# An antibody Fv on the helical surface of a DNA protection protein

The surface covered by this antibody Fv was a mostly helical, highly charged face of a DNA starvation/stationary phase protection protein from Bacillota. Acidic side chains and lysines lay among exposed leucines, and a short stretch of loop completed the site.

Target sequence: MKKLNTYLANLAFGNVKLHNLHWNLEGSQFKQVHEYLEVLYDEGFAYLDEVAELLKMQGITPLSSMKEYVAETTLSDLEQRSFTDREAIELALEYVKEMNEFALDVRKAADEEGNFYVANMMEDHSTAYLKHKWFLSSMLKNLK

Starting Fv: VH: QITLKESGPTLVKPTQTLTLTCTVSGFSEGSFRDHWIRQPPGKALEWLGVIRGNGYPGYNAAFMSRLTITKDNSKNQVVLTMNNMDPVDTATYYCARIDLVAEENAYWGQGTLVTVSS VL: DIQMTQSPSSLSASVGDRVTITCKASQDIFLELAWYQQKPGKAPKLLIYDANERVTGVPDRFSGSGYGTDFTFTISSLQPEDIATYFCQQDLYYNWTFGQGTKLEIK

Computed backbone of the complex, before any changes:
């Protein structure tokens, strides 16, 4: 369950990183990349609520403040700057892969504890991350 | 160009602790995962563990009780520590660095043979 | 753990032959499978990632296919320099598992 709270922090922290990319994107495929980043952070925000509520349902206090998220996250911070299409897609892909890895870590720990609800949720999230990996990787192949 | 080199003892006695160091050279921009893998003579590769850039490790459950993987970013070194060595642990030990984003970029060290015998 | 079962364990073929190696996963790993080549005395070299994506610089005679639990690696026209052991590896979970290997020899 501590891993699930770390995953929650990563969702919150990652949401800010995706918005940084979304706001500061500059490139020839701006509309496509800009809109896909929105898909990612909207999904990440929905996952944030799902995870926090599942923690509450299981009698565990979710991390609920920015100070806690910054202290607990395993993600690297993203400084504000301009991003090209390639940079934004690469950083989004990094995010998706890191989140998938961590979701699978949480799933493994939940399985070992017999926590079926957490394991199922992480499996669903991992399926979505794998689809995003496919889309983002495909977008990179078409970039010059 | 990224290169990896494993270093440490080539002979260890049963019950002793093995410490291997993987030194990474070259430019390394991006998000990487550093793995330790071993290959007993004539046998399949066995994954031992991984460490992330932020120092968060993961271990093979079969070895978890006697493995520690640490990272020294100031020296670009990844260190494997394996307690209570046994003759069945005789193998070539590899470190590998995998690019998280550009998955085709997989960098392996040349390997180091570690023999465990009295 | 996800078990990877490779077939055959060894194979002899002539230059120019089509070579096929299979790999089965004990559970669904989607497309998260890699193929490695290991020449005698050398470290493994990645050839294929995500089941069917060829690493840049790898000759196009090497290919991979499959999804889920059943995967295939193919050398369309065997060359003398292809003598090696070939491994599949699942990459769905960070705790990698490898096939037992297929030793390929030239007749």
């Amino acid at each position: 369950m501590k891993k699930l709270n770390t995953y929650l922090a990563n969702l919150a922290f990652g949401n800010v990183k995706l918005h940084n990319l979304h706001w500061n994107l500059e490139g020839s495929q701006f509309k496509q990349v800009h809109e896909y980043l929105e898909v990612l952070y909207d999904e990440g925000f929905a996952y944030l609520d799902e995870v926090a509520e599942l923690l509450k349902m299981q009698g565990i206090t979710p991390l609920s403040s920015m100070k806690e998220y910054v202290a607990e996250t395993t993600l690297s911070d993203l400084e504000q700057r301009s991003f090209t299409d390639r940079e934004a897609i690469e950083l989004a892909l990094e995010y998706v892969k890191e989140m998938n890895e961590f979701a699978l870590d949480v799933r493994k720990a939940a399985d070992e504890e017999g926590n079926f609800y957490v394991a199922n949720m992480m499996e669903d999230h991992s399926t979505a991350y794998l689809k995003h990996k496919w889309f983002l990787s495909s977008m990179l192949k078409n970039l010059k | 160009q990224i290169t990896l080199k494993e270093s440490g003892p080539t002979l260890v006695k049963p019950t002793q602790t093995l410490t291997l160091t993987c030194t990474v050279s070259g430019f390394s921009e991006g998000s990487f995962r550093d793995h330790w893998i071993r290959q007993p003579p004539g046998k399949a590769l066995e994954w031992l563990g991984v460490i992330r850039g932020n120092g968060y490790p993961g271990y093979n459950a079969a070895f978890m009780s006697r493995l520690t993987i640490t990272k020294d970013n100031s020296k670009n070194q990844v260190v494997l520590t394996m307690n209570n060595m046994d003759p069945v642990d005789t193998a070539t030990y590899y470190c590998a660095r995998i690019d998280l984003v550009a998955e085709e970029n997989a960098y392996w060290g040349q390997g180091t043979l570690v023999t465990v015998s009295s | 753990d996800i078990q990877m079962t490779q077939s055959p364990s060894s194979l002899s073929a002539s230059v120019g032959d089509r070579v096929t190696i299979t790999c089965k996963a004990s559970q669904d790993i989607f497309l998260e499978l890699a193929w490695y080549q290991q020449k005698p005395g050398k470290a493994p070299k990645l050839l294929i990632y995500d089941a069917n994506e060829r690493v840049t610089g790898v000759p196009d005679r090497f290919s991979g296919s499959g999804y889920g639990t059943d995967f295939t690696f193919t050398i369309s026209s065997l060359q003398p320099e292809d003598i090696a052991t070939y491994f599949c590896q699942q990459d769905l979970y960070y705790n990698w598992t490898f096939g037992q290997g297929t030793k390929l020899e030239i007749k």

Numbering runs sequentially along each chain. Binder residues are marked heavy or light, and all others belong to the target. The structures were computed, and the effects on binding are estimates that no experiment has checked.

At the start, heavy R33 and heavy R52 formed salt bridges with E101, while heavy L100 and heavy V101 lay along the helix bearing E94. Acidic binder residues paired with K97, K133 and K141, and the light chain covered L104 and L130. Each step was compared with the baseline, the best design up to that point.

## Step 1: heavy N54→S

Heavy N54→S, in CDR-H2, gave a poorer predicted binder. The asparagine had hydrogen-bonded to the backbone of T74 in the target loop. Serine may be too short to reach it, although the variant could not be placed reliably enough to tell.

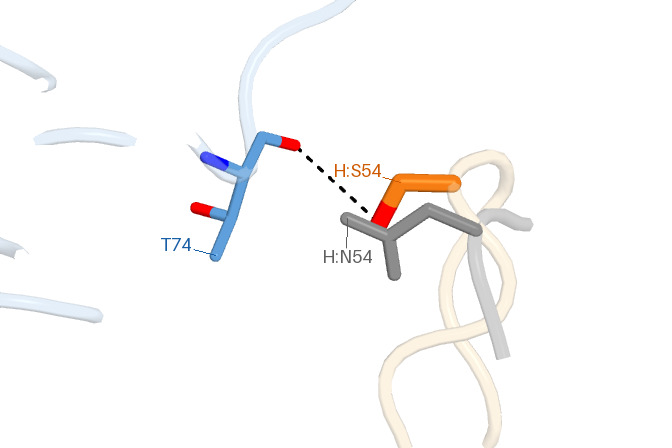
Heavy N54→S beside T74, with the old side chain gray, the new one orange and the target blue. The close-ups each come from a single predicted structure, whose polar contacts are dashed; a bond that most other predictions lack is treated as absent in the text.

## Step 2: heavy R52→K / heavy N54→Y

The modelled interaction got weaker with heavy R52→K / heavy N54→Y. These CDR-H2 positions had supplied a salt bridge to E101 and the bond to T74. Lysine kept the charge and tyrosine added bulk, but the resulting geometry was uncertain, and neither mutation could be singled out.

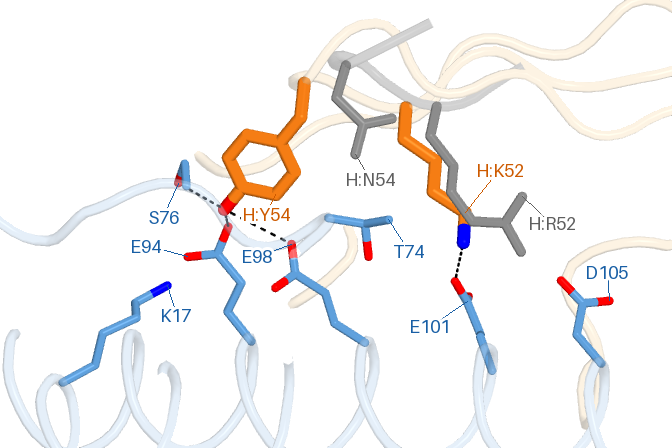
Heavy R52→K / heavy N54→Y among target residues including T74, S76, E98 and E101.

## Step 3: light F30→T

Light F30→T was expected to reduce affinity. The CDR-L1 phenylalanine had rested against L130, and a small, polar threonine would probably cover that leucine less well. No dependable arrangement of the variant emerged to confirm this.

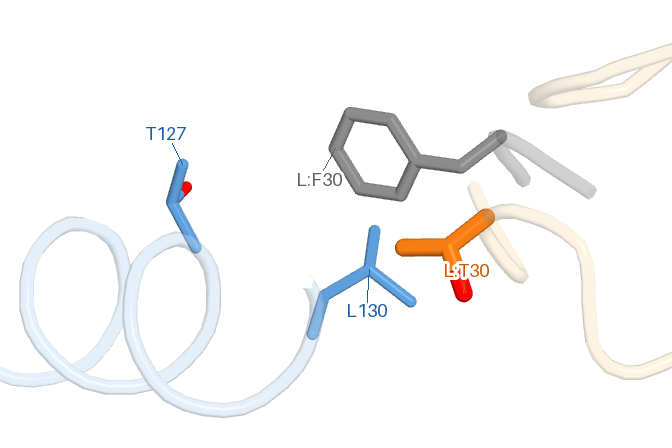
Light F30→T near T127 and L130.

## Step 4: heavy E103→P

In CDR-H3, heavy E103→P was expected to hurt. The glutamate had bridged K97 and K133. Proline has no charge to offer them and also restricts the backbone, so either effect could have mattered; how the variant sat on the target remained unclear.

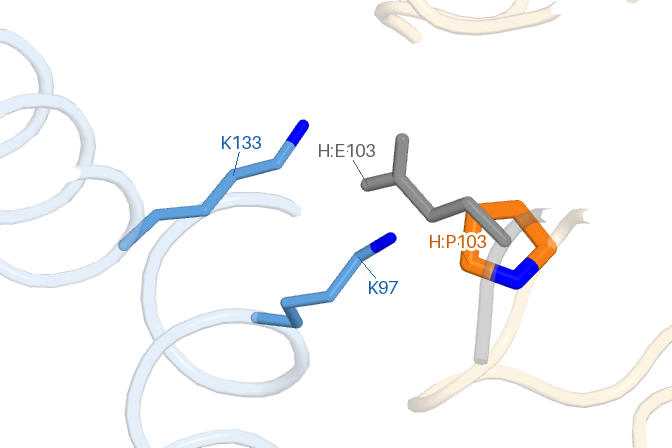
Heavy E103→P with K97 and K133.

## Step 5: heavy V101→R

Heavy V101→R made the Fv a poorer predicted binder. This CDR-H3 valine had fitted against E90, L93 and E94, whereas the arginine variant had no trustworthy placement. Despite the nearby acids, the position seemed to suit a compact nonpolar group better than a long cation.

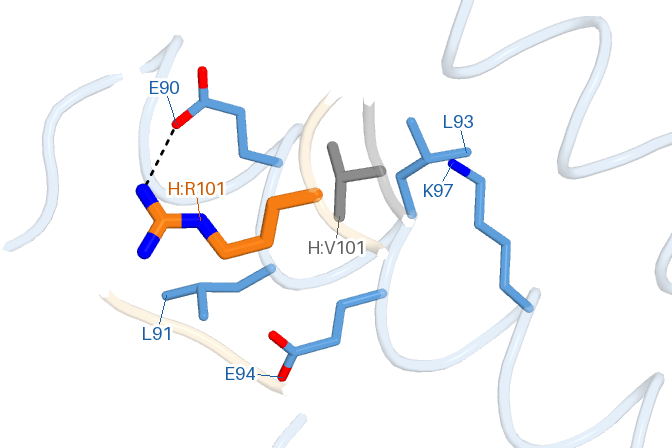
Heavy V101→R near E90, L93, E94 and K97.

## Step 6: heavy V101→R / light E32→Y

Combining heavy V101→R / light E32→Y weakened the modelled interaction, leaving the starting design as the baseline. Along with the valine, this removed a CDR-L1 glutamate that had touched L130 and paired with K133. Tyrosine cannot form that salt bridge, but its separate effect was unknown and the new contacts were unresolved.

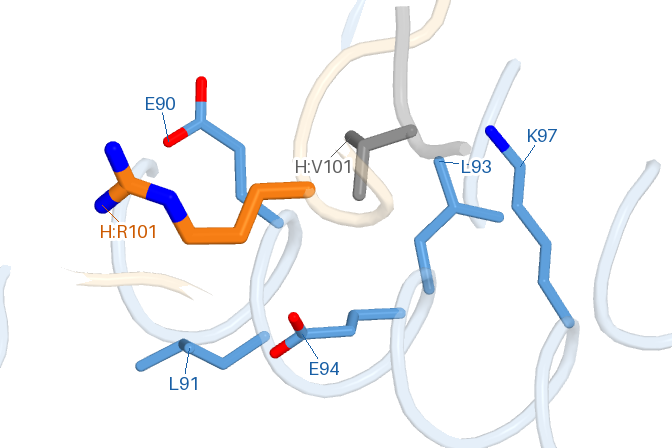
Heavy V101→R, one mutation of the pair, with E90, L93, E94 and K97.

## Step 7: heavy A102→Y

Heavy A102→Y produced a far better predicted binder and became the baseline. The CDR-H3 alanine had made no lasting contact. Tyrosine lay against E90 and L140 and hydrogen-bonded to R86 and E90. A broad ring with a polar tip appeared well matched to this mixture of nonpolar and charged surface.

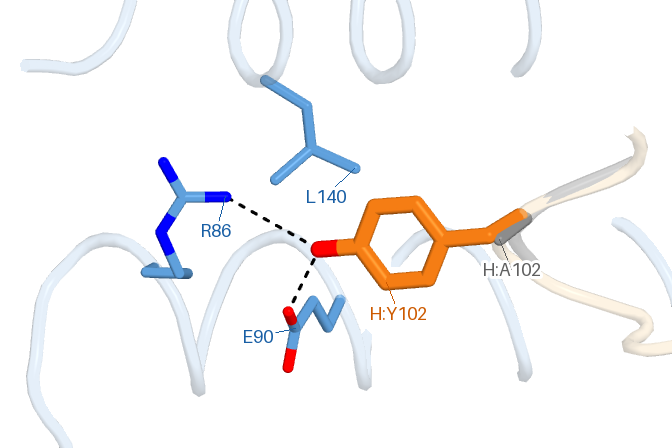
Heavy A102→Y with R86, E90 and L140.

## Step 8: heavy Y102→W / light Y93→V

Predicted affinity hardly moved with heavy Y102→W / light Y93→V, and the pair was not kept. Tryptophan contacted R86, E90 and L140, retaining the hydrogen bond to E90 but not to R86. In CDR-L3, valine still touched L104, while neighbouring light Y94 lost its hold on D105. Both mutations seemed tolerable, though opposing effects could have cancelled.

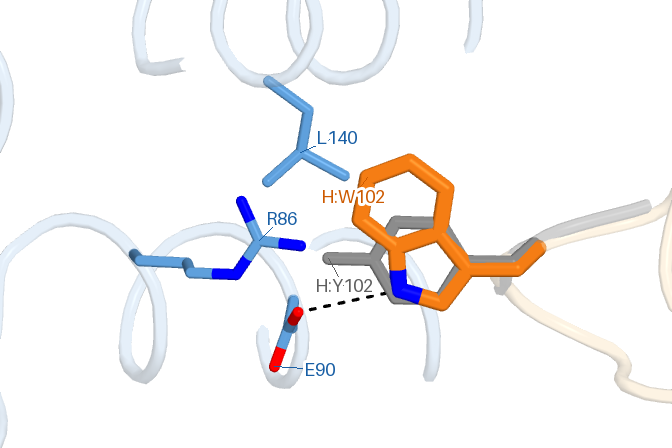
Heavy Y102→W beside R86, E90 and L140.

## Step 9: heavy R33→Y / light Y93→M

Heavy R33→Y / light Y93→M left the modelled interaction about as strong as before, so the baseline stood. In CDR-H1, tyrosine replaced the salt bridge to E101 with a hydrogen bond and packing. Methionine took over the contact with L104, as might be expected of a flexible nonpolar side chain.

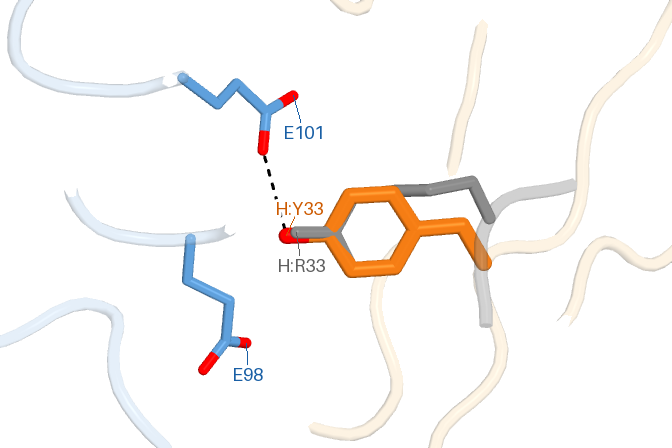
Heavy R33→Y near E98 and E101.

## Step 10: heavy Y102→N

Heavy Y102→N was expected to reduce affinity and was set aside. Asparagine maintained none of the tyrosine's contacts with R86, E90 or L140. Together with the alanine and tryptophan variants, this suggested that the position needed the reach and surface of a ring, beyond a capacity for hydrogen bonding.

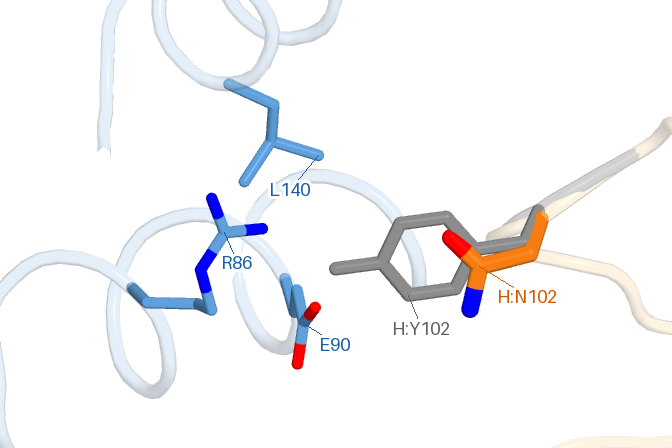
Heavy Y102→N with R86, E90 and L140.

## Step 11: heavy G58→Y / light Y93→Q

With heavy G58→Y / light Y93→Q the modelled interaction got stronger, and both mutations were carried forward. Where the CDR-H2 glycine had made no persistent contact, tyrosine leaned on D105 and hydrogen-bonded to it. The glutamine gave up steady contact with L104. Elsewhere, heavy R52 exchanged its E101 salt bridge for a bond to the T74 backbone, and heavy N54 gained a bond to S76. The added ring was a plausible contributor, but neither mutation was tried alone.

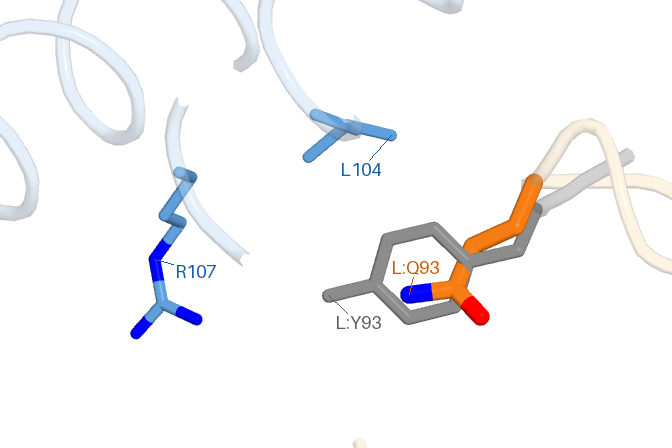
Light Y93→Q near L104 and R107.

## Step 12: heavy R33→Y

On its own, heavy R33→Y gave a far poorer predicted binder and was discarded. Tyrosine again traded the E101 salt bridge for a hydrogen bond and packing. In addition, heavy N54 lost its bond to S76, and heavy V101 its contact with E94.

The contrast with step 9 may reflect the background. That earlier baseline had heavy R52 also paired with E101, whereas heavy R33 was now its only salt-bridge partner in the binder. Compensation by light Y93→M in step 9 could not be excluded.

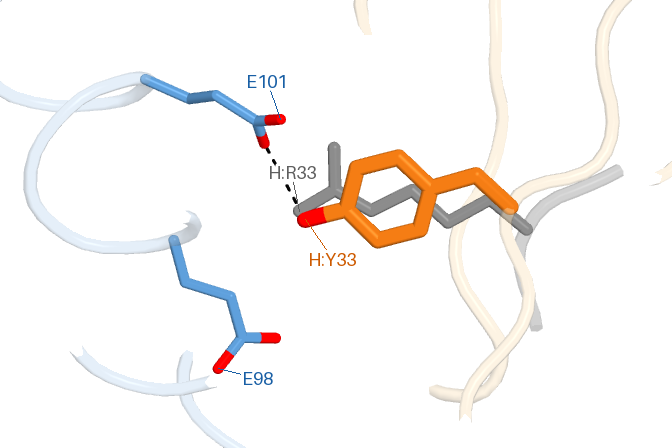
Heavy R33→Y with E98 and E101.

## Step 13: heavy R52→T

Heavy R52→T was expected to enhance affinity and joined the baseline. The arginine had hydrogen-bonded to T74, including its backbone, while threonine made no stable contact, so the contacts did not explain the gain. A smaller residue may have eased crowding near heavy Y58.

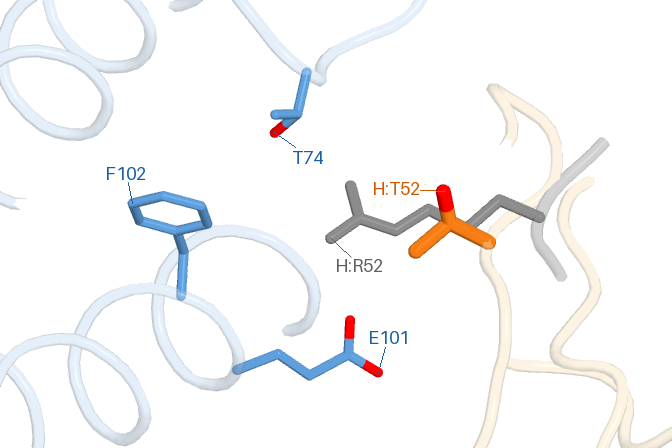
Heavy R52→T near T74, E101 and F102.

## Step 14: heavy R33→Y / heavy L100→Y

The modelled interaction became much weaker with heavy R33→Y / heavy L100→Y, and neither was retained. Heavy R33 had by now formed salt bridges with both E98 and E101; its replacement only hydrogen-bonded to E98. In CDR-H3, heavy Y100 kept the leucine's backbone bond and packing with K97, left E94, reached E98 and E101, and added hydrogen bonds to E101 and the K97 backbone. Loss of the positive charge was a likely cause given step 12, although the second mutation may have contributed.

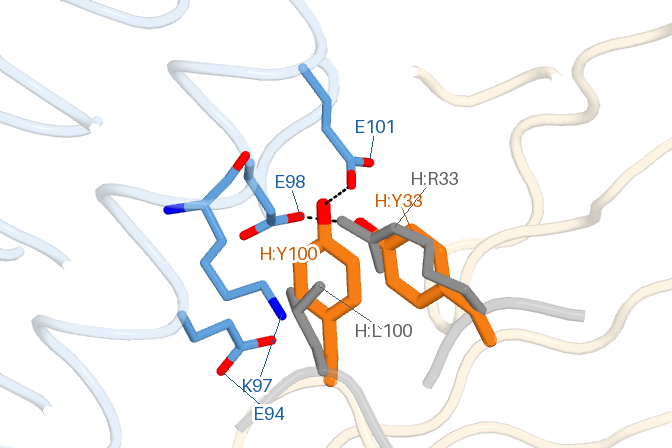
Heavy R33→Y / heavy L100→Y with E94, K97, E98 and E101.

## Step 15: light Y94→N

Light Y94→N was expected neither to help nor to hurt appreciably, and the baseline stayed. The CDR-L3 tyrosine had covered E101, L104 and D105 and hydrogen-bonded to D105. Asparagine touched E101 and bonded to its backbone, while the backbone of heavy V101 gained a bond to K97. These gains may have offset the lost ring.

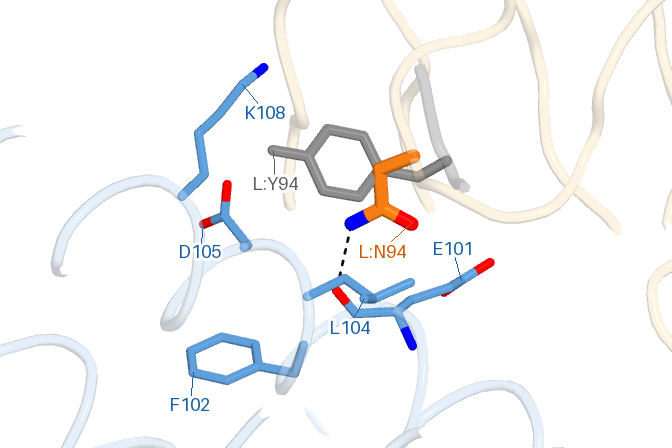
Light Y94→N near E101, L104, D105 and K108.

## Heavy R52→T / heavy G58→Y / heavy A102→Y / light Y93→Q

The best design was the baseline set in step 13. It was a far better predicted binder than the start, with a confidently modelled interface. In that model, heavy Y58 lay against E101 and D105 without its earlier hydrogen bond, and light Q93 touched L104.

Final Fv: VH: QITLKESGPTLVKPTQTLTLTCTVSGFSEGSFRDHWIRQPPGKALEWLGVITGNGYPYYNAAFMSRLTITKDNSKNQVVLTMNNMDPVDTATYYCARIDLVYEENAYWGQGTLVTVSS VL: DIQMTQSPSSLSASVGDRVTITCKASQDIFLELAWYQQKPGKAPKLLIYDANERVTGVPDRFSGSGYGTDFTFTISSLQPEDIATYFCQQDLQYNWTFGQGTKLEIK

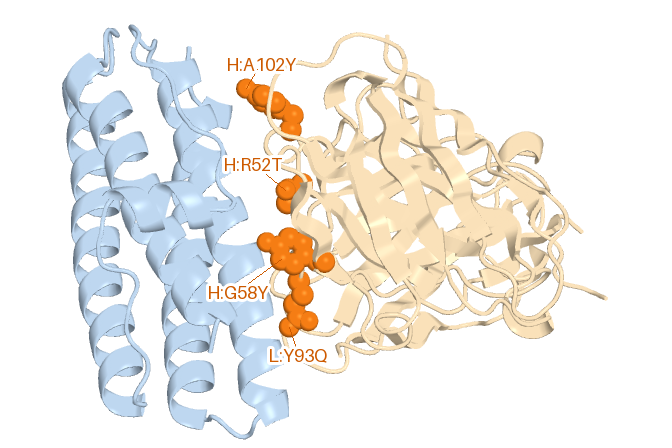
The whole final complex, with the target pale blue, the binder pale orange and the side chains that differ from the start as orange spheres.

## What the predictions favored

The predictions favored a CDR-H3 with a large aromatic residue at heavy 102 against R86, E90 and L140, flanked by a compact valine at heavy 101 and an acid at heavy 103 for K97 and K133. They also favored arginine at heavy 33 opposite E98 and E101, asparagine at heavy 54 for the target loop, and phenylalanine at light 30 over L130. Heavy L100, heavy Y58 and light E32 belonged to the preferred interface, but their individual worth was not isolated.

Light 93 and light 94 appeared more permissive, and threonine was preferred at heavy 52 once the arginine there had left E101. The changes to avoid were shrinking the rings at heavy 102 or light 30, shortening heavy 54, placing arginine at heavy 101 or proline at heavy 103, and removing the charge at heavy 33 when no other binder residue formed a salt bridge with E101.